Side-chain replacements in a minibinder against Arabidopsis RIBF1

The target is chloroplastic FAD synthetase 1 (RIBF1) from Arabidopsis thaliana.

Target sequence: AEGLSPVAGGIVALGKFDALHIGHRELAIQAARIGTPYLLSFVGLAEVLGWKPRAPIVAKCDRKRVLSSWASYCGNIAPVEFEIEFASVRHLNPQQFVEKLSRELRVCGVVAGENYRFGYRASGDASELVRLCKDFGISAYIINSVMDKNQVSVNTEEEDSKSKERGQVSSTRVRHALAAGDVRYVTELLGRPHRVISRTRTQDLTSKRGRISLQTSSLLNLPPGNGVYKACSLIVGDKHPISCKVIVDTSNLYIETEEERFHNSDESQEFQLLGIEFG

Starting binder sequence: SPELRDLVQEYMELAEELRKLAKETGDELLKQAAEKISEAIDLLTRAYEIDGGDWELLDLVFEAMELLDEAKRLIEQAVKT

Predicted starting complex, target first:
Amino acid sequence: AEGLSPVAGGIVALGKFDALHIGHRELAIQAARIGTPYLLSFVGLAEVLGWKPRAPIVAKCDRKRVLSSWASYCGNIAPVEFEIEFASVRHLNPQQFVEKLSRELRVCGVVAGENYRFGYRASGDASELVRLCKDFGISAYIINSVMDKNQVSVNTEEEDSKSKERGQVSSTRVRHALAAGDVRYVTELLGRPHRVISRTRTQDLTSKRGRISLQTSSLLNLPPGNGVYKACSLIVGDKHPISCKVIVDTSNLYIETEEERFHNSDESQEFQLLGIEFG
Amino acid sequence: SPELRDLVQEYMELAEELRKLAKETGDELLKQAAEKISEAIDLLTRAYEIDGGDWELLDLVFEAMELLDEAKRLIEQAVKT
Repeated sequence: AEGLSPVAGGIVALGKFDALHIGHRELAIQAARIGTPYLLSFVGLAEVLGWKPRAPIVAKCDRKRVLSSWASYCGNIAPVEFEIEFASVRHLNPQQFVEKLSRELRVCGVVAGENYRFGYRASGDASELVRLCKDFGISAYIINSVMDKNQVSVNTEEEDSKSKERGQVSSTRVRHALAAGDVRYVTELLGRPHRVISRTRTQDLTSKRGRISLQTSSLLNLPPGNGVYKACSLIVGDKHPISCKVIVDTSNLYIETEEERFHNSDESQEFQLLGIEFG
Repeated sequence: SPELRDLVQEYMELAEELRKLAKETGDELLKQAAEKISEAIDLLTRAYEIDGGDWELLDLVFEAMELLDEAKRLIEQAVKT
């Protein structure tokens, strides 16, 4: 039957797509220039390790919205994310992984960053990806890293030369910027305002005096560091964003609207999803 | 399920205890065990901060686990003697 895998005939971007930052977007853009763009994501690494997973940068439920916003960059076709359980591929050597892409998933091509590593013991690199893809009849395209203009210095010191990745947009850089509360810089790295999703009790949305109080434990993804954020937006369902101030501390997140009126929610449910955009 | 950060802290404390005991007793095996644990901590710290893919992170963790297994064997040998 045609299209046995969801990504058959497509161009698959390879990498770790935790932040969906502008470097990740560039991989999707390049895939879309060649064919139907997909992102191939691995899930379940924390379970393989037996560890508590880190808070994600992008909430799982918010990933499709972010990818849909890339459609205008991708020939009006939003890239689709395809997830593979890491446990099912963690033991494959580089050749076996490329064979899986070709014979099982039936992809036509791949795009990857220049620092891409894959296969058992991370033994494959970008040039081996290109060689193996040629052997299996898959096109392979290596994409240069997207540089962070704000961190590139003409007069870098020798300490900066040890950190050659400091100039690259990266998920680590996003996490550090969030921790520092630098939401403007986070916006530059992500190419969009950072949106935090809360699974919020309906009773908490019925505010008094224009203030919502949420526990940080209700957040589905990584908030910015403790601080006061004056230029934020509150998103409830499909309604227009409401301007707000957000105060983040260790245990709580407080939302104060610019207006005294408060947005009513669907009172028939105990919990609702609330979006908070920083910046 | 423990967070990696907490696990790293526990291993740091163990390595320090082993170094102290090695100095007090002159036990070379305990010194070597502490060195293996310290190296594993470095790998786990890198794994937490790496931007690489899932295979790259898993490789760092496996290398750290091998070092911790070696440290365990050294400690067991030191207790036996």

All structures and changes in binding described here are computed predictions, not measurements.

1. Introducing T45W and E66Q gives a slight decline in predicted binding. Neither binder position, on helices 2 and 3 respectively, holds a stable contact with the target before or after. Elsewhere, binder S1 leaves target W51, and binder P2 loses its backbone hydrogen bond to target K52, suggesting an indirect effect. The starting design remains the baseline, the best design so far.

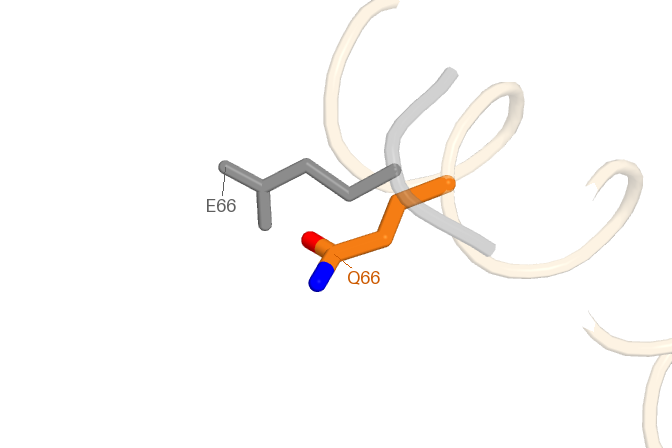
E66Q is shown with the old side chain gray and the new one orange; target residues, otherwise blue, are too distant to appear. In every panel, a dashed line is a polar contact in that particular model; the text follows the consensus of the predictions, so the two can differ.

2. For R5Y with E66Q, the likely result is slightly worse binding. These positions also make no lasting contact, and the same interactions of binder S1 and P2 disappear. E66Q is common to both variants so far, but its effect cannot be separated from those of its partners. The baseline stands.

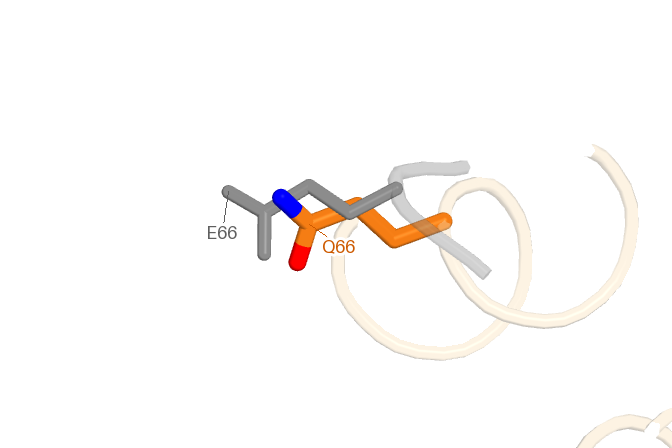
E66Q is shown, with no target residue near enough to draw.

3. When L58M, F62Y and E66Q are applied, binding should persist about unchanged. Binder L58 rests against target F86 and R90, whereas the flexible methionine keeps F86 and trades R90 for target V48 and L49, plausibly an even exchange of packing. Tyrosine at binder position 62 gives up the phenylalanine's marginal contact with target R90. None of the replacements is kept.

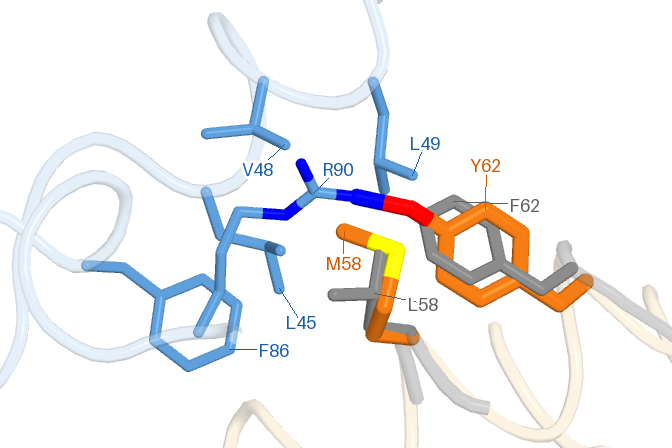
L58M and F62Y are shown with target L45, V48, L49, F86 and R90.

4. The variant carrying F62L and E66Q gains slightly in predicted affinity. Binder F62 grazes target R90, while the smaller leucine grazes target Y120 and R121; binder Q66 stays out of contact. Leucine may fit this edge more easily than a rigid ring, although such faint contacts explain little and neither replacement is isolated. Both enter the baseline.

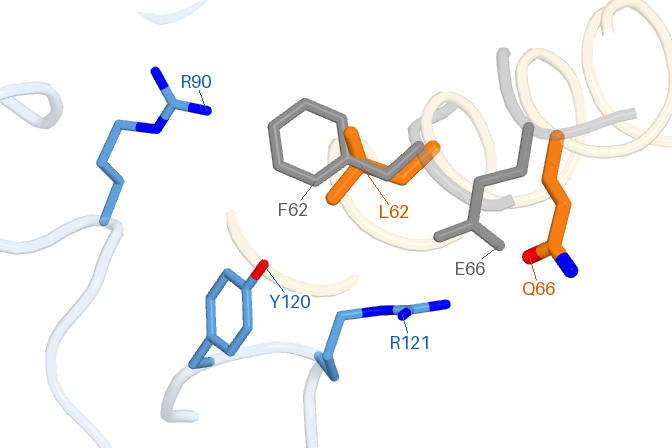
F62L and E66Q are shown with target R90, Y120 and R121.

5. The E63Q variant is predicted to bind the target about as well as the baseline. The neutral glutamine just reaches target R121, and binder L62 settles against target Y120 and R121. Binder E3 gains a hydrogen bond to the backbone of target K52, but binder S1, D54 and W55 lose packing with target W51, K16 and A122, respectively. Gains and losses may cancel, and E63Q is dropped.

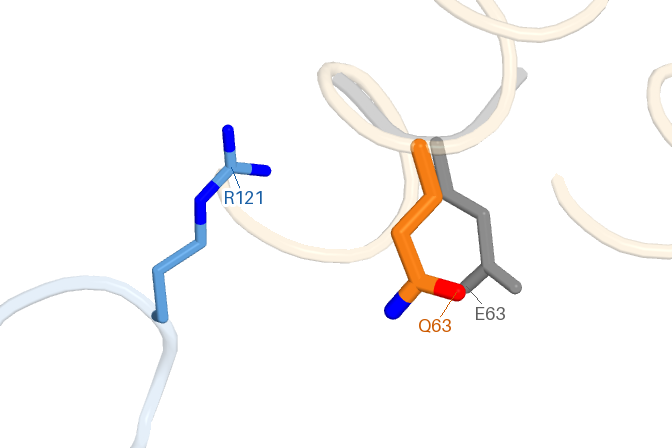
E63Q is shown with target R121.

6. With L58F and L62E, modelled binding stays about where it was. Binder F58 retains target F86 and R90 and adds V48, L49 and Y120, while binder E62 hydrogen-bonds to that tyrosine. Packing is lost between binder S1, E3 and D54 and target W51, K52 and K16, respectively, which may offset the additions. The baseline is unchanged.

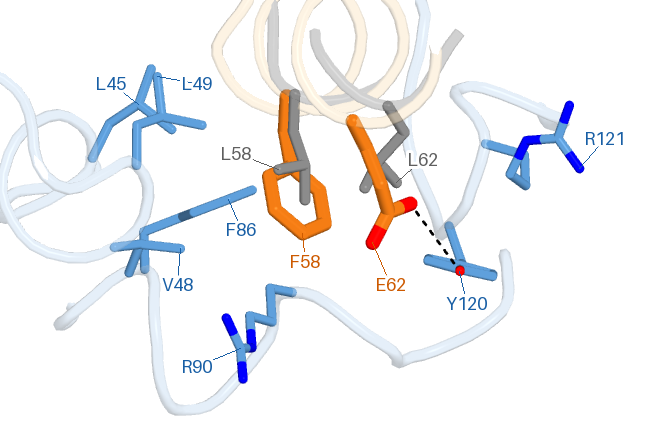
L58F and L62E are shown with target L45, V48, L49, F86, R90, Y120 and R121.

7. Introducing T45L and L62F brings a slight decline in computed binding. Binder position 45 still makes no stable contact. The restored phenylalanine brushes target R90 instead of Y120 and R121, and binder D54 loses its packing against target K16. The result fits a mild preference for leucine over phenylalanine at position 62, though T45L may contribute. Neither is retained.

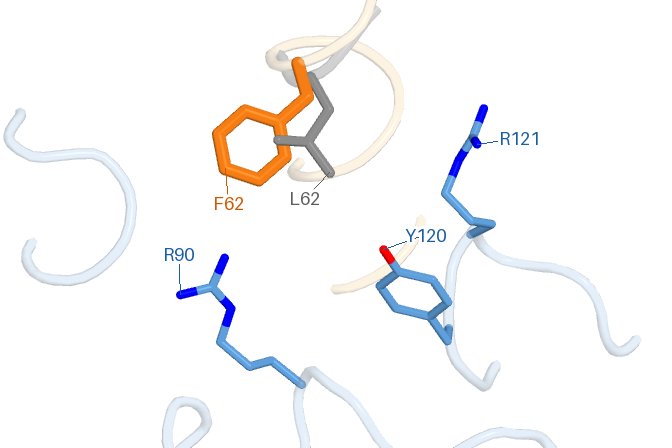
L62F is shown with target R90, Y120 and R121.

8. For L58F with L62F, the expected result is worse binding. Binder F58 spreads across target L45, V48, L49, F86 and R90, but binder F62 finds no stable partner, and binder E3 and D54 lose packing with target K52 and K16. This variant differs from variant 6 only at position 62, so phenylalanine appears less suitable there than glutamate, perhaps because it lacks the hydrogen bond or crowds F58 a helical turn away. The baseline holds.

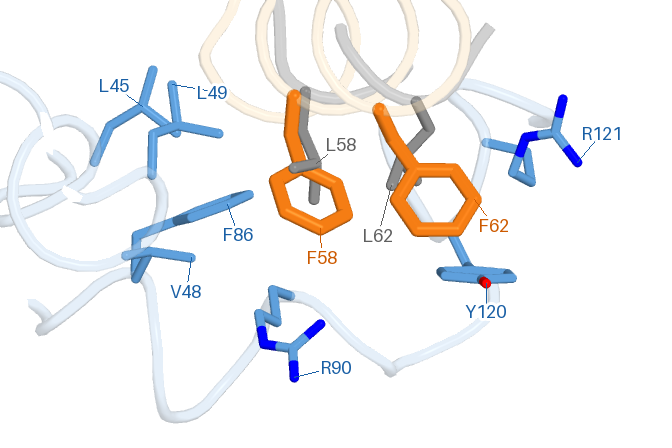
L58F and L62F are shown with target L45, V48, L49, F86, R90, Y120 and R121.

9. When D59Q and L62F are applied, binding should weaken greatly. In the baseline, binder D59 lies against target R121 and forms a salt bridge that neutral glutamine cannot make. The variant cannot be placed reliably on the target, so its contacts are unknown. Because other variants containing L62F suffer less, the missing charge is the probable cause, although D59Q is not tested alone. Both replacements are discarded.

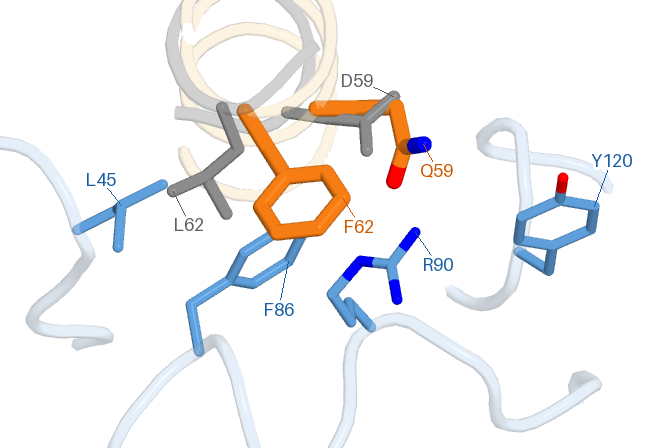
D59Q and L62F are shown with target L45, F86, R90 and Y120, the old binder overlaid on the new pose.

10. The variant carrying S1K, E3S and V61A gains predicted affinity. Binder K1 keeps contact with target W51 but not K52, and binder S3 touches target K52 without the former salt bridge. The smaller A61 on helix 3 still meets target L49 and W51, while binder D54 loses packing with target K16. These contacts, mostly losses, do not explain the gain. All three replacements join the baseline.

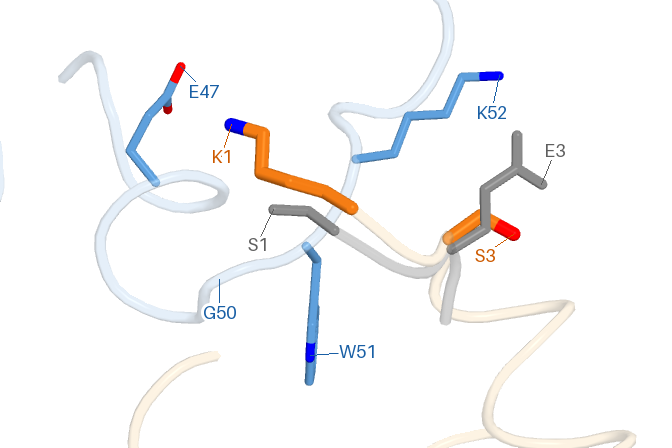
S1K and E3S are shown with target E47, G50, W51 and K52.

11. The G52Y variant is expected to bind the target about as well as the baseline. Despite its bulk, tyrosine in this binder loop only skims target K16, as glycine does. Nearby hydrogen bonds rearrange: binder Y48 loses its bond to target R54, and binder D51 loses those to target S170 and S171, gains one to T172 and approaches the like-charged target D18. The baseline keeps glycine.

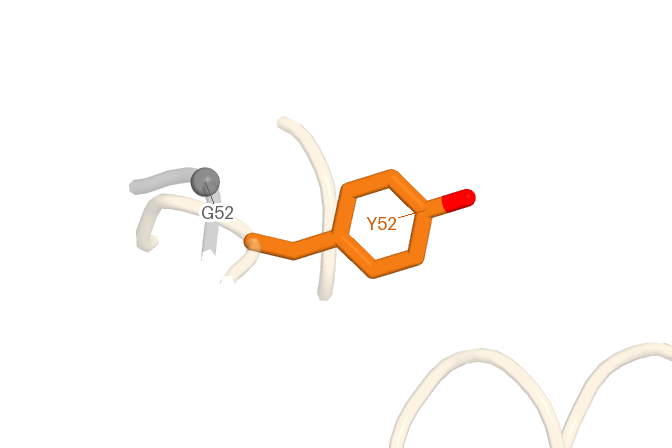
G52Y is shown, with no target residue near enough to draw.

12. With S3E, L4R and E56V, modelled binding gets far worse. Binder E3 regains its salt bridge to target K52, but binder R4 gives up the leucine's packing against target W51 and puts a positive charge near target R54. Binder L7 also leaves W51, and binder P2 and Y48 lose their backbone hydrogen bonds to target K52 and R54. Binder V56 keeps target R117 but loses A122. Repulsion and disrupted hydrophobic packing make L4R a plausible, though unisolated, cause. The baseline stands.

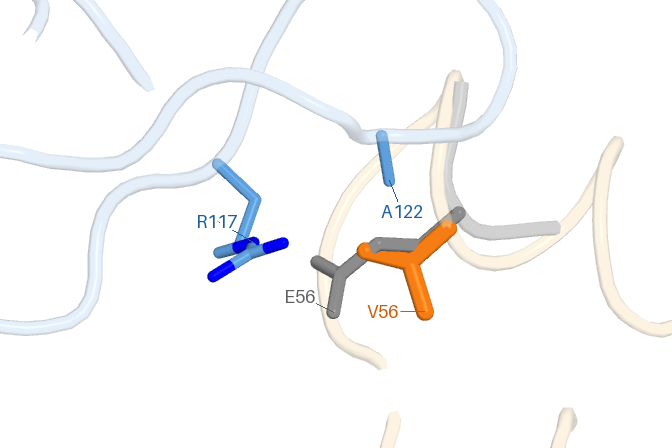
E56V is shown with target R117 and A122.

13. Introducing D6E, G53T and L57I gives an improvement in predicted binding. Where binder G53 only grazes target K16, threonine lies against target Y116 and hydrogen-bonds to the backbone of target R117. Binder I57 keeps target L45 and adds K16, while position 6 stays off the interface. The new contacts may outweigh the hydrogen bonds that binder D51 loses to target S170 and T172, but no single replacement can be credited. All three are carried forward.

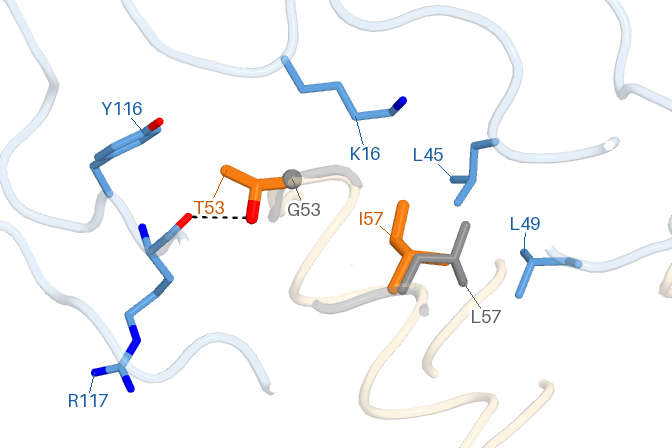
L57I and G53T are shown with target K16, L45, L49, Y116 and R117.

14. For K1R, the likely result is essentially no change in binding. Lysine contacts only target W51; arginine adds a salt bridge to target E47, packing against target G50 and a hydrogen bond to the W51 backbone. Such interactions may be worth little at a chain end, which is typically mobile and exposed to water. The baseline keeps lysine.

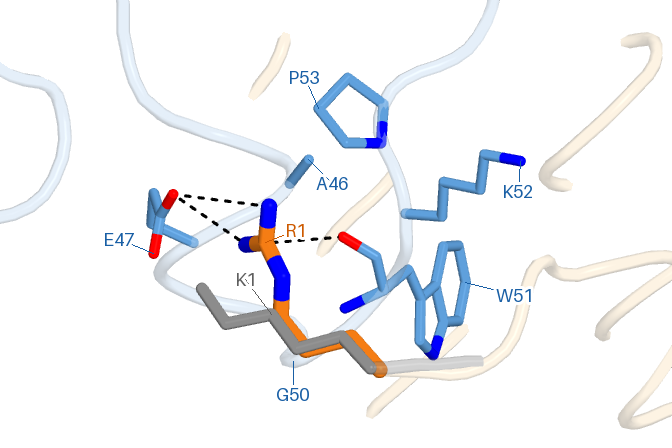
K1R is shown with target A46, E47, G50, W51, K52 and P53.

15. When M12K is applied, binding should remain about the same. Neither side chain at this position on binder helix 1 engages the target, which probably explains why the charge is tolerated. Binder W55 gains a hydrogen bond to the backbone of target V89, without evident benefit. The replacement is not adopted.

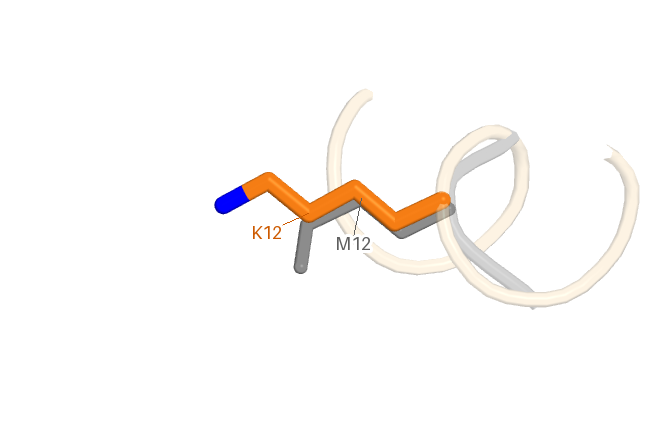
M12K is shown, with no target residue within drawing range.

The best design is variant 13, which carries S1K, E3S, D6E, G53T, L57I, V61A, F62L and E66Q. It is predicted to bind far better than the starting design, and its interface is modelled with confidence.

Final binder sequence: KPSLRELVQEYMELAEELRKLAKETGDELLKQAAEKISEAIDLLTRAYEIDGTDWEILDLALEAMQLLDEAKRLIEQAVKT

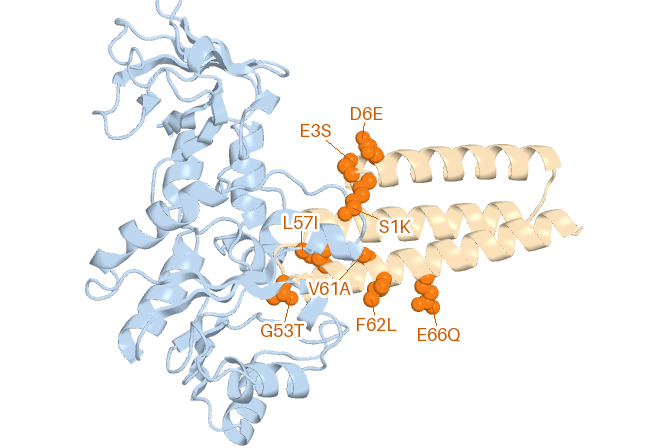
The final complex is shown with the target pale blue, the binder pale orange and side chains that differ from the start as orange spheres.

The predictions favor a binder that covers two hydrophobic patches. At one, the large aromatic binder W55 sits among target F42, F86, V89, R90, F97, F118 and G119, with aliphatic binder I57 and L58 alongside on target L45 and F86. At the other, binder L4, L7, L44 and the small A61 surround target W51, joined by binder K1. The roles of W55, L7 and L44 are inferred from contacts alone, since none is replaced.

Around these patches, the favored designs keep acidic binder D54 and D59 opposite target K16 and R121. The best design also places a small polar side chain, T53, against target Y116 and R117, and uses the backbones of binder P2, Y48 and E49 to hydrogen-bond to target K52, R54 and T172.

On the evidence of combined replacements, the predictions disfavor a positive charge at binder position 4, loss of the acid at 59 and phenylalanine at 62. Extra contacts from larger side chains at positions 1 and 58 bring no predicted gain in the variants tried.